A tryptophan in a loop, just beyond a helical stretch rich in leucines, was the most distinctive residue at this site on a deazaflavin-dependent oxidoreductase (nitroreductase family) from Actinomycetes. A 76-residue minibinder was varied against this target, and each variant was compared with the working design, the best one up to that point. All structures and binding changes described here were predicted by computation, and none was observed experimentally.

Target sequence: MQPQDYSARTAYRPPKRLYARLNRLIGVPLARLGWTPSDVVSLEVRGRSSGRTRSTPVVLARYEGATYVVSLAGEAQWVRNVRADGGRAVLRRRKPVEVILEELPVAERAPILAAYLHQSARRGGDDAAAGQARNYFGLAGTATLEDFAAIADRYPVFRVRRLA

Starting binder sequence: PSKKTIFEFILKTVYLVVREEQKKNGLSLKEFADLFREAVKQQLDIVKQWTPITEEDMEFIEKLIEMGIELARKEQ

Computed backbone of the complex, before any changes:
């Protein structure tokens, strides 16, 4: 916590609009064009205040035959927008897929969070998975399901249900 | 596309956006460089969600960053 508070005291602070624009110009096109692994898609949801469609890249997690979206940033704006719109969203890679995102209770999240890291390890090996455990969740690479359960309330998880 | 192609796309796009920000706000070369590095880092934090960034990847990214800073210096 302390290092993050320290870094927030820089003299120049770029506007949030700058980073939102970068996300639109980089992250969304990478996902829509399929320049990312098949697990990475663009999530489109109606902005709860603006009414405009908002897009953000998300990573799909697979667990026991079902598909989930995990918010690695926690209570992000897309999470709040999804909740406000009854779970309605579009998952877009090359083609749009209309879905309902059904939020999991905190008690059910840990296996999905762990599955996300296992999915990452398959792509980049044990060292990469350990780094991602620290970067995303603040956990050691040897984290147990109990460790994930202890922090699960910070990371909304949604089950994906296709509408057709 | 290769990992290198993805990094080149990211770095080029960040460069263009941050140069626009530099001109709009009258930022010095040092302020541009700091912002450019910070913006690249934020985009790489997103990329890390779906793929690891290895030490070799970072070496290539640093080369691209240094090329962008030098380009901005020459254009002053």
């Amino acid at each position: 916590m302390q290092p993050q508070d320290y870094s927030a005291r820089t003299a120049y602070r770029p506007p949030k609009r700058l980073y939102a624009r970068l996300n639109r110009l980089i992250g969304v096109p990478l996902a829509r064009l399929g320049w990312t692994p098949s697990d990475v898609v663009s999530l489109e949801v109606r902005g709860r205040s603006s009414g405009r469609t908002r897009s953000t890249p998300v990573v799909l997690a697979r667990y026991e035959g079902a598909t989930y979206v995990v918010s690695l940033a926690g209570e992000a704006q897309w999470v709040r927008n999804v909740r406000a719109d009854g779970g309605r969203a579009v998952l877009r890679r090359r083609k749009p897929v209309e879905v309902i995102l059904e939020e999991l209770p905190v008690a059910e999240r840990a296996p999905i969070l762990a599955a996300y890291l296992h999915q990452s390890a398959r792509r980049g090996g044990d060292d990469a998975a350990a780094g991602q455990a620290r970067n995303y969740f603040g956990l050691a690479g040897t984290a147990t399901l109990e460790d994930f359960a202890a922090i699960a309330d910070r990371y909304p998880v949604f089950r994906v249900r296709r509408l057709a | 596309p290769s990992k290198k192609t993805i990094f080149e796309f990211i770095l080029k796009t960040v460069y263009l956006v941050v140069r626009e920000e530099q001109k709009k706000n009258g930022l010095s070369l040092k302020e541009f460089a700091d912002l450019f590095r910070e913006a690249v880092k934020q985009q790489l934090d997103i990329v890390k969600q779906w793929t690891p960034i290895t030490e070799e990847d970072m070496e290539f990214i640093e080369k691209l960053i240094e090329m962008g800073i030098e380009l901005a210096r020459k254009e002053q």

## Variant 1: E38Q

The first swap removed the charge of E38, in helix 2 of the binder. The starting design could not be placed reliably on the target, so this glutamate had no assignable partners. According to the prediction, E38Q made the binder no better or worse at holding the target. Its placement remained uncertain, and the swap was dropped.

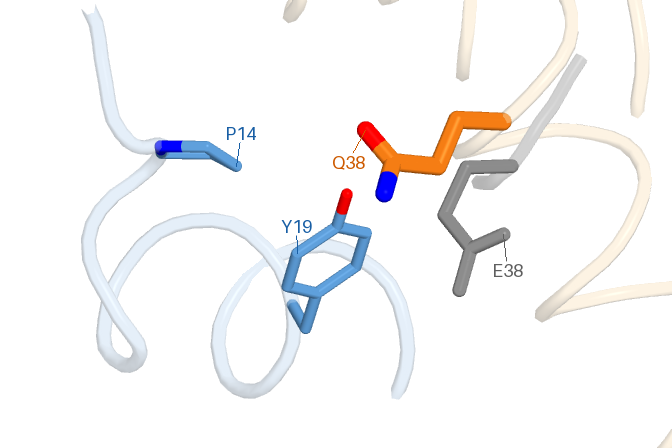
E38Q is shown with target P14 and Y19, the old side chain in gray, the new one in orange and the target residues in blue. Each close-up shows one of several predicted models, with close polar atoms joined by dashes; the discussion ignores those that don't recur across predictions.

## Variant 2: E38L

The same glutamate was next replaced by leucine. In the E38L variant, predicted recognition of the target was about the same. The leucine only grazed target Y19, probably burying too little surface to matter, and the starting design stayed in place.

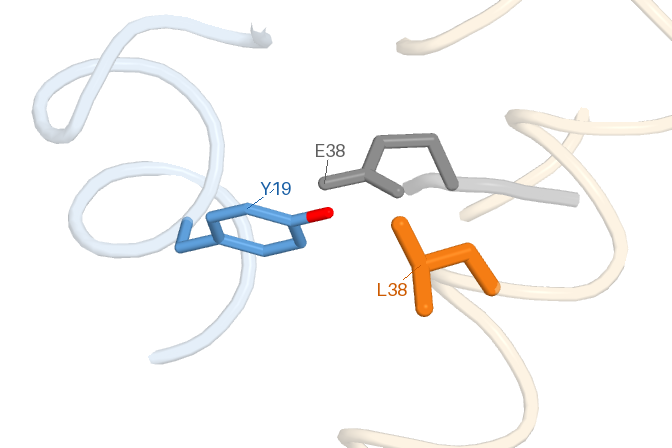
E38L is shown beside target Y19.

## Variant 3: Q49M

Binder Q49, farther along helix 2 and likewise without defined partners, became methionine. With this swap, the prediction suggested, binding would be improved. M49 lay against target Q132, and the binder now had a discernible position on the target. A flexible, nonpolar side chain may have been easier to bury there than an amide. Q49M entered the working design.

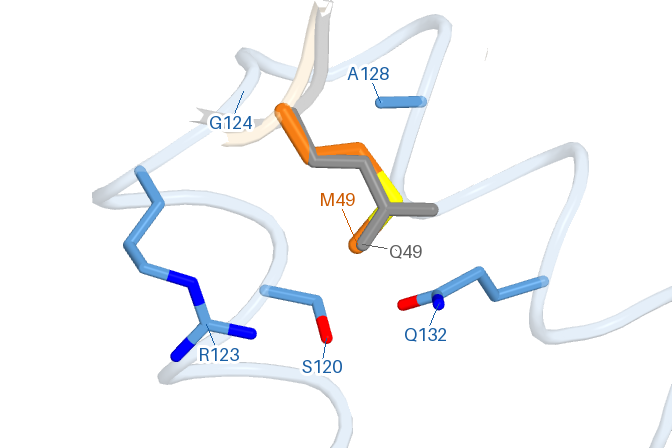
Q49M is shown with target S120, R123, G124, A128 and Q132, the old binder laid onto the new pose.

## Variant 4: I6K+V14Y

In binder helix 1, I6, which rested on target W35, became lysine, and V14, which touched target L22, became tyrosine. For predicted binding, I6K+V14Y was very harmful. The binder could no longer be placed with confidence, and the pair was discarded. A charge beside the indole ring or crowding at L22 could have been responsible, but the two effects could not be separated.

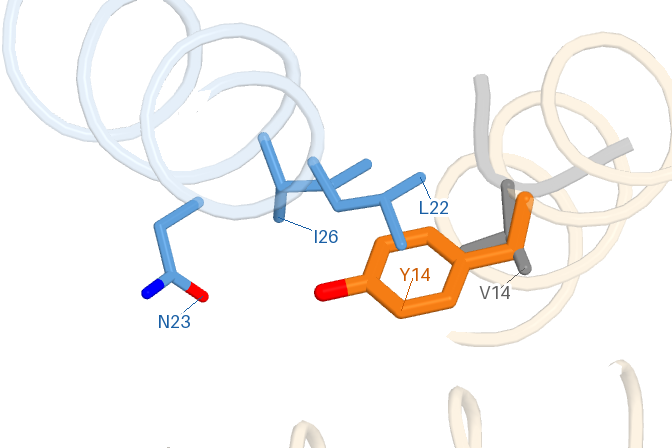
V14Y is shown with target L22, N23 and I26.

## Variant 5: I6T

Binder I6, the neighbor of target W35, was now changed alone, to threonine. According to the prediction, I6T made the binder worse at holding the target. No dependable arrangement of the complex emerged. Threonine is branched like isoleucine but smaller and polar, which suggested that the tryptophan needed a nonpolar partner here. I6 was retained.

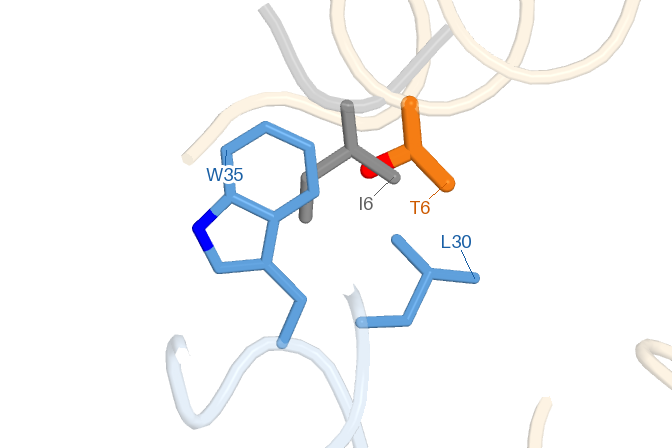
I6T is shown with target L30 and W35.

## Variant 6: L35H

Histidine replaced binder L35, a helix 2 residue touching target P14 and L18. In this variant, modelled recognition was intact. H35 kept P14 and exchanged L18 for target Y12, while binder V14 lost touch with target L22. Gains and losses may have cancelled, and the swap was not adopted.

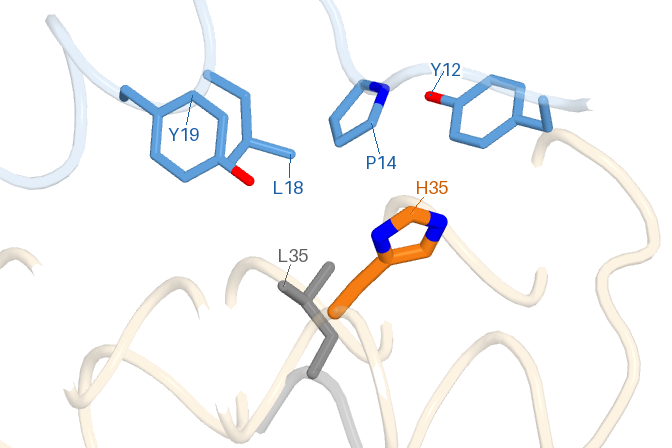
L35H is shown with target Y12, P14, L18 and Y19.

## Variant 7: Q42M

Binder Q42, which lay against target Y19 from helix 2, became methionine. The computation suggested that this would leave binding essentially untouched. M42 met the same tyrosine, although binder V17 parted from target L18. The contact with Y19 apparently did not require an amide. The working design kept Q42.

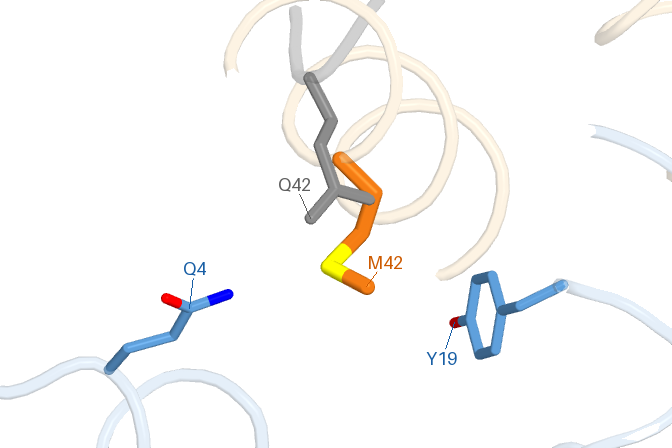
Q42M is shown with target Q4 and Y19.

## Variant 8: E38K+V47L

In binder helix 2, E38, which only brushed target Y19, became lysine, and V47, which had no consistent target partner, became leucine. For predicted binding, E38K+V47L was beneficial, and both swaps were carried forward.

L47 reached target W35, while K38 lightly touched target P14 and Y19. Binder T51 gained contact with W35 as binder P1 lost it, and binder E21 met target P15. Better enclosure of the tryptophan was a plausible cause. Merely removing the charge at position 38 had done little earlier, but a benefit from reversing it could not be excluded.

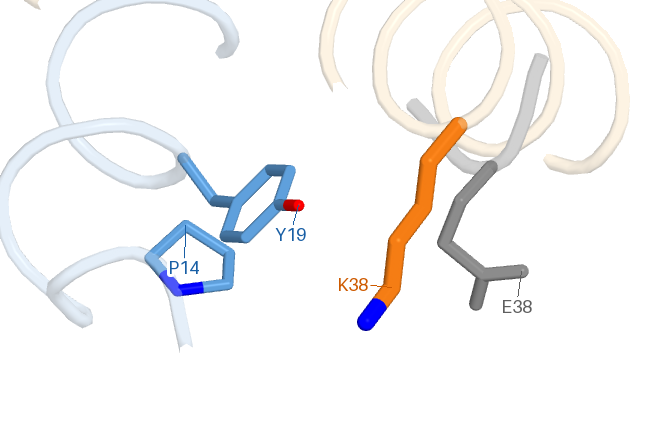
E38K is shown with target P14 and Y19.

## Variant 9: V14W+V17Q

Two valines of binder helix 1 were replaced, V14 by tryptophan and V17 by glutamine. Both had touched target L22, and V17 also met target L18. According to the prediction, the pair made the binder far worse at holding the target. The complex lost its defined geometry, and the variant was rejected. These leucines probably favored compact nonpolar partners, although neither bulky swap at position 14 had been tested alone.

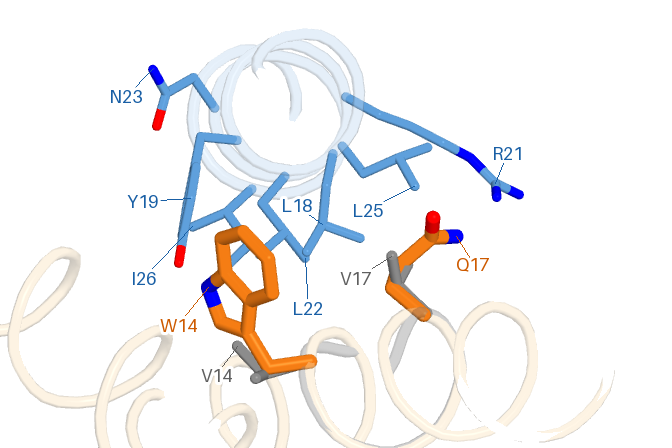
V14W+V17Q is laid onto the earlier design's pose, with target residues including L18, L22 and I26.

## Variant 10: W50F

Binder W50, at the end of helix 2, sat against target T36, P37 and V40 and was reduced to phenylalanine. In the W50F variant, predicted recognition was poorer. F50 kept P37 and V40 and reached target R123, but gave up T36. Target W35 lost binder T51 and regained binder P1. The smaller ring probably covered this loop less well, and W50 stayed.

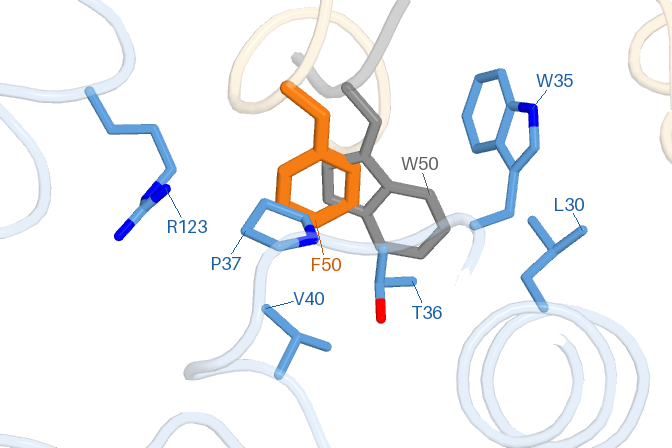
W50F is shown with target L30, W35, T36, P37, V40 and R123.

## Variant 11: I10V

Binder I10, in helix 1 against target I26, was shortened by one carbon to valine. The prediction was that binding would be improved. V10 still touched I26, and binder E21 lost its contact with target P15, so the contacts did not explain the gain. A shorter side chain may have let the helices settle together more easily. I10V joined the working design.

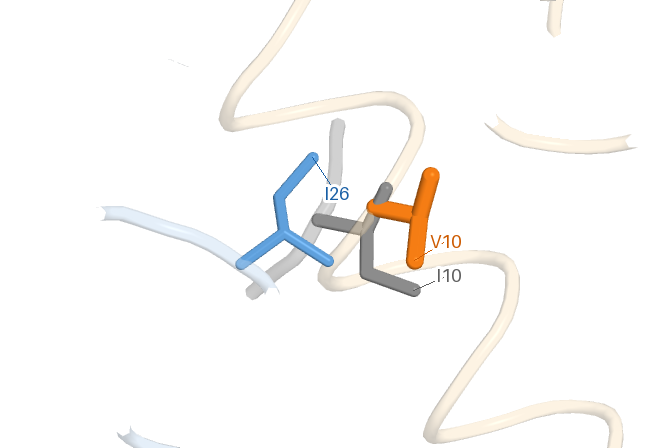
I10V is shown beside target I26.

## Variant 12: W50F

Phenylalanine was tried again at binder position 50, where the tryptophan now touched target W35 as well as T36, P37 and V40. For computed binding, W50F was severely harmful in this setting. F50 kept all these partners, though binder F9 came away from target L30. The local contacts did not account for so large a loss, but both tests suggested that the broad indole helped to seat the binder. The swap was rejected.

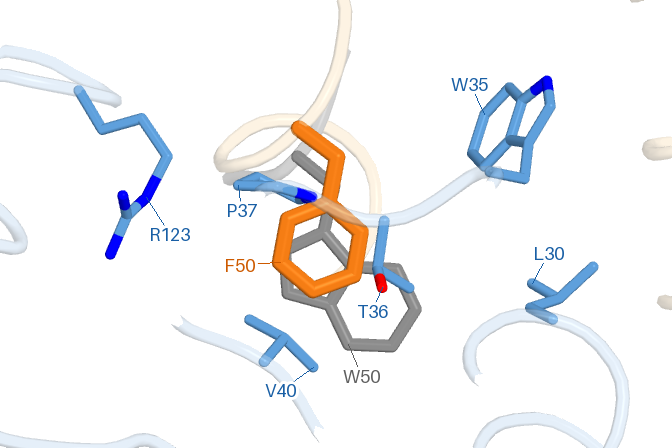
W50F, in the design carrying V10, is shown with target L30, W35, T36, P37, V40 and R123.

## Variant 13: K24F+N25Q+L27K

Three swaps altered the end of binder helix 1 and the following loop. K24 had no lasting target contact, whereas N25 and L27 both leaned on target Y12. According to the prediction, K24F+N25Q+L27K made the binder much worse at holding the target. Its position became uncertain, and the swaps were discarded. Disturbed packing around Y12 was a reasonable explanation, though no single swap could be blamed.

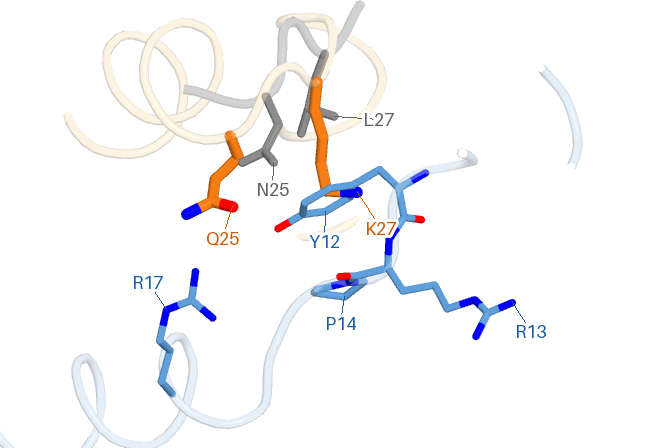
N25Q and L27K are laid onto the earlier design's pose, with target Y12, R13, P14 and R17.

## Variant 14: A39L

Binder A39, in helix 2, scarcely reached target Y19 and L22 and was enlarged to leucine. In the A39L variant, predicted recognition was essentially unchanged. L39 nestled among target L18, Y19 and L22, but binder L35 lost L18. One leucine may simply have taken over from another, and the working design kept its alanine.

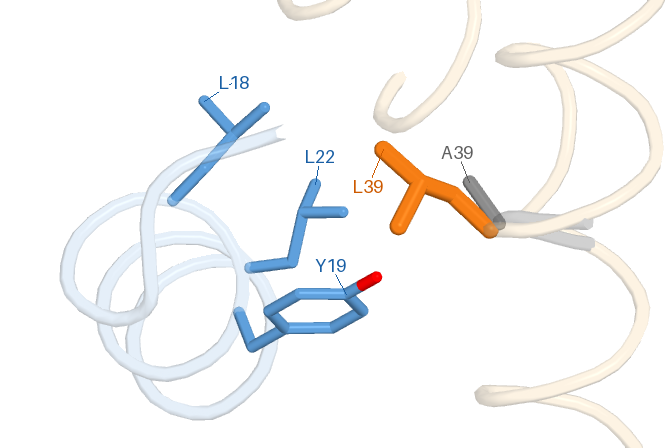
A39L is shown with target L18, Y19 and L22.

## Variant 15: I6V+A39L+Q42N

A39L was combined with two shortening swaps, I6V and Q42N. Binder I6 had touched target L30 and W35, Q42 had rested on target Y19, and A39 had skimmed Y19 and L22. With all three swaps, binding was expected to be improved, and the set was carried forward.

V6 and N42 kept their predecessors' partners, and L39 again engaged target L18, Y19 and L22 while binder L35 lost L18. Binder P1 settled against target W35 and made a backbone hydrogen bond to it, and binder E21 formed a salt bridge with target R17. Since A39L alone had been neutral, the shorter side chains may have permitted a closer fit, with or without help from the leucine.

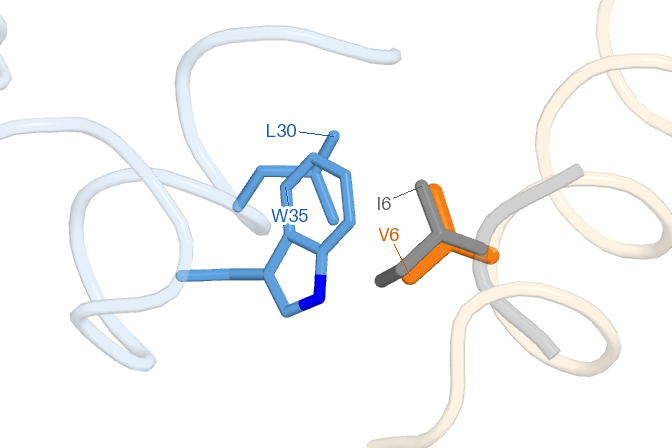
I6V is shown with target L30 and W35.

## Variant 16: Q43E

Binder Q43, in helix 2, lay across target L22 and I26 and hydrogen-bonded to target N23. It was replaced by glutamate, which has a similar shape. For predicted binding, Q43E was very harmful. E43 retained only I26, the hydrogen bond disappeared, and binder F9 lost target L30. The carboxylate lacked the amide's hydrogen-bond donor and was probably costly to bury among nonpolar residues. Q43 was kept.

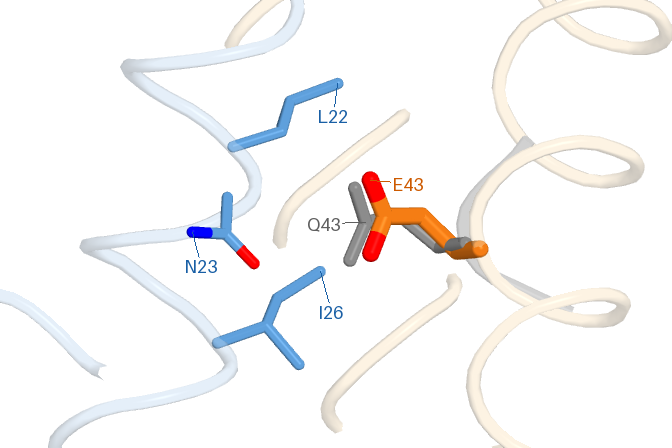
Q43E is shown with target L22, N23 and I26.

## The resulting design

The best design overall was variant 15, which carried I6V+I10V+E38K+A39L+Q42N+V47L+Q49M. It was predicted to bind far better than the starting design, and its interface was modelled with confidence.

Final binder sequence: PSKKTVFEFVLKTVYLVVREEQKKNGLSLKEFADLFRKLVKNQLDILKMWTPITEEDMEFIEKLIEMGIELARKEQ

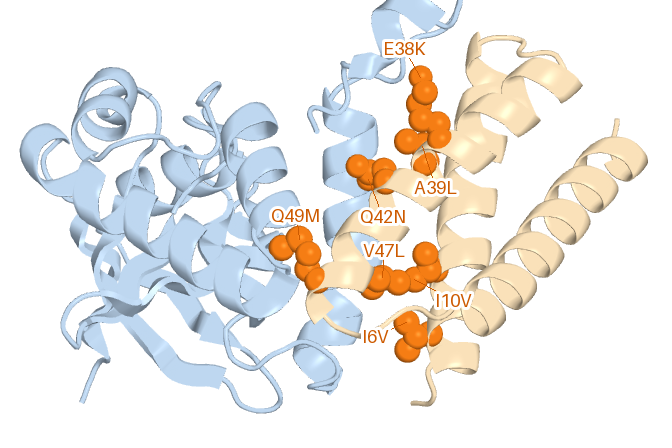
The whole final complex is shown with the target in pale blue, the binder in pale orange and the side chains that differ from the start as orange spheres.

## What the target favored

The predictions favored compact nonpolar side chains along binder helix 1. V6 faced target L30 and W35, V10 faced I26, and V14 and V17 covered the patch formed by L18 and L22. Threonine at position 6 was unfavorable, as were paired swaps that brought bulk together with charge or polarity onto this face.

In binder helix 2, the clearest predicted preferences were for tryptophan at position 50, spread over target W35, T36, P37 and V40, and for a neutral amide at 43, hydrogen-bonded to target N23. A smaller ring at the former and an acid at the latter were changes to avoid. Methionine was favored over glutamine at 49, although its final contact was a backbone hydrogen bond to target R123. Binder K38 and L47 were supported only as a pair, and L47 had no steady target contact in the final complex. Binder positions 35, 38, 39 and 42 tolerated single swaps without gain.

At the edge of the modelled interface, binder E20 and E21 formed salt bridges with target R21 and R17, respectively, though neither glutamate was varied. Binder N25 and L27 flanked target Y12 in a segment that seemed best left intact. Overall, the predictions favored a close nonpolar fit with well-placed polar partners over added bulk.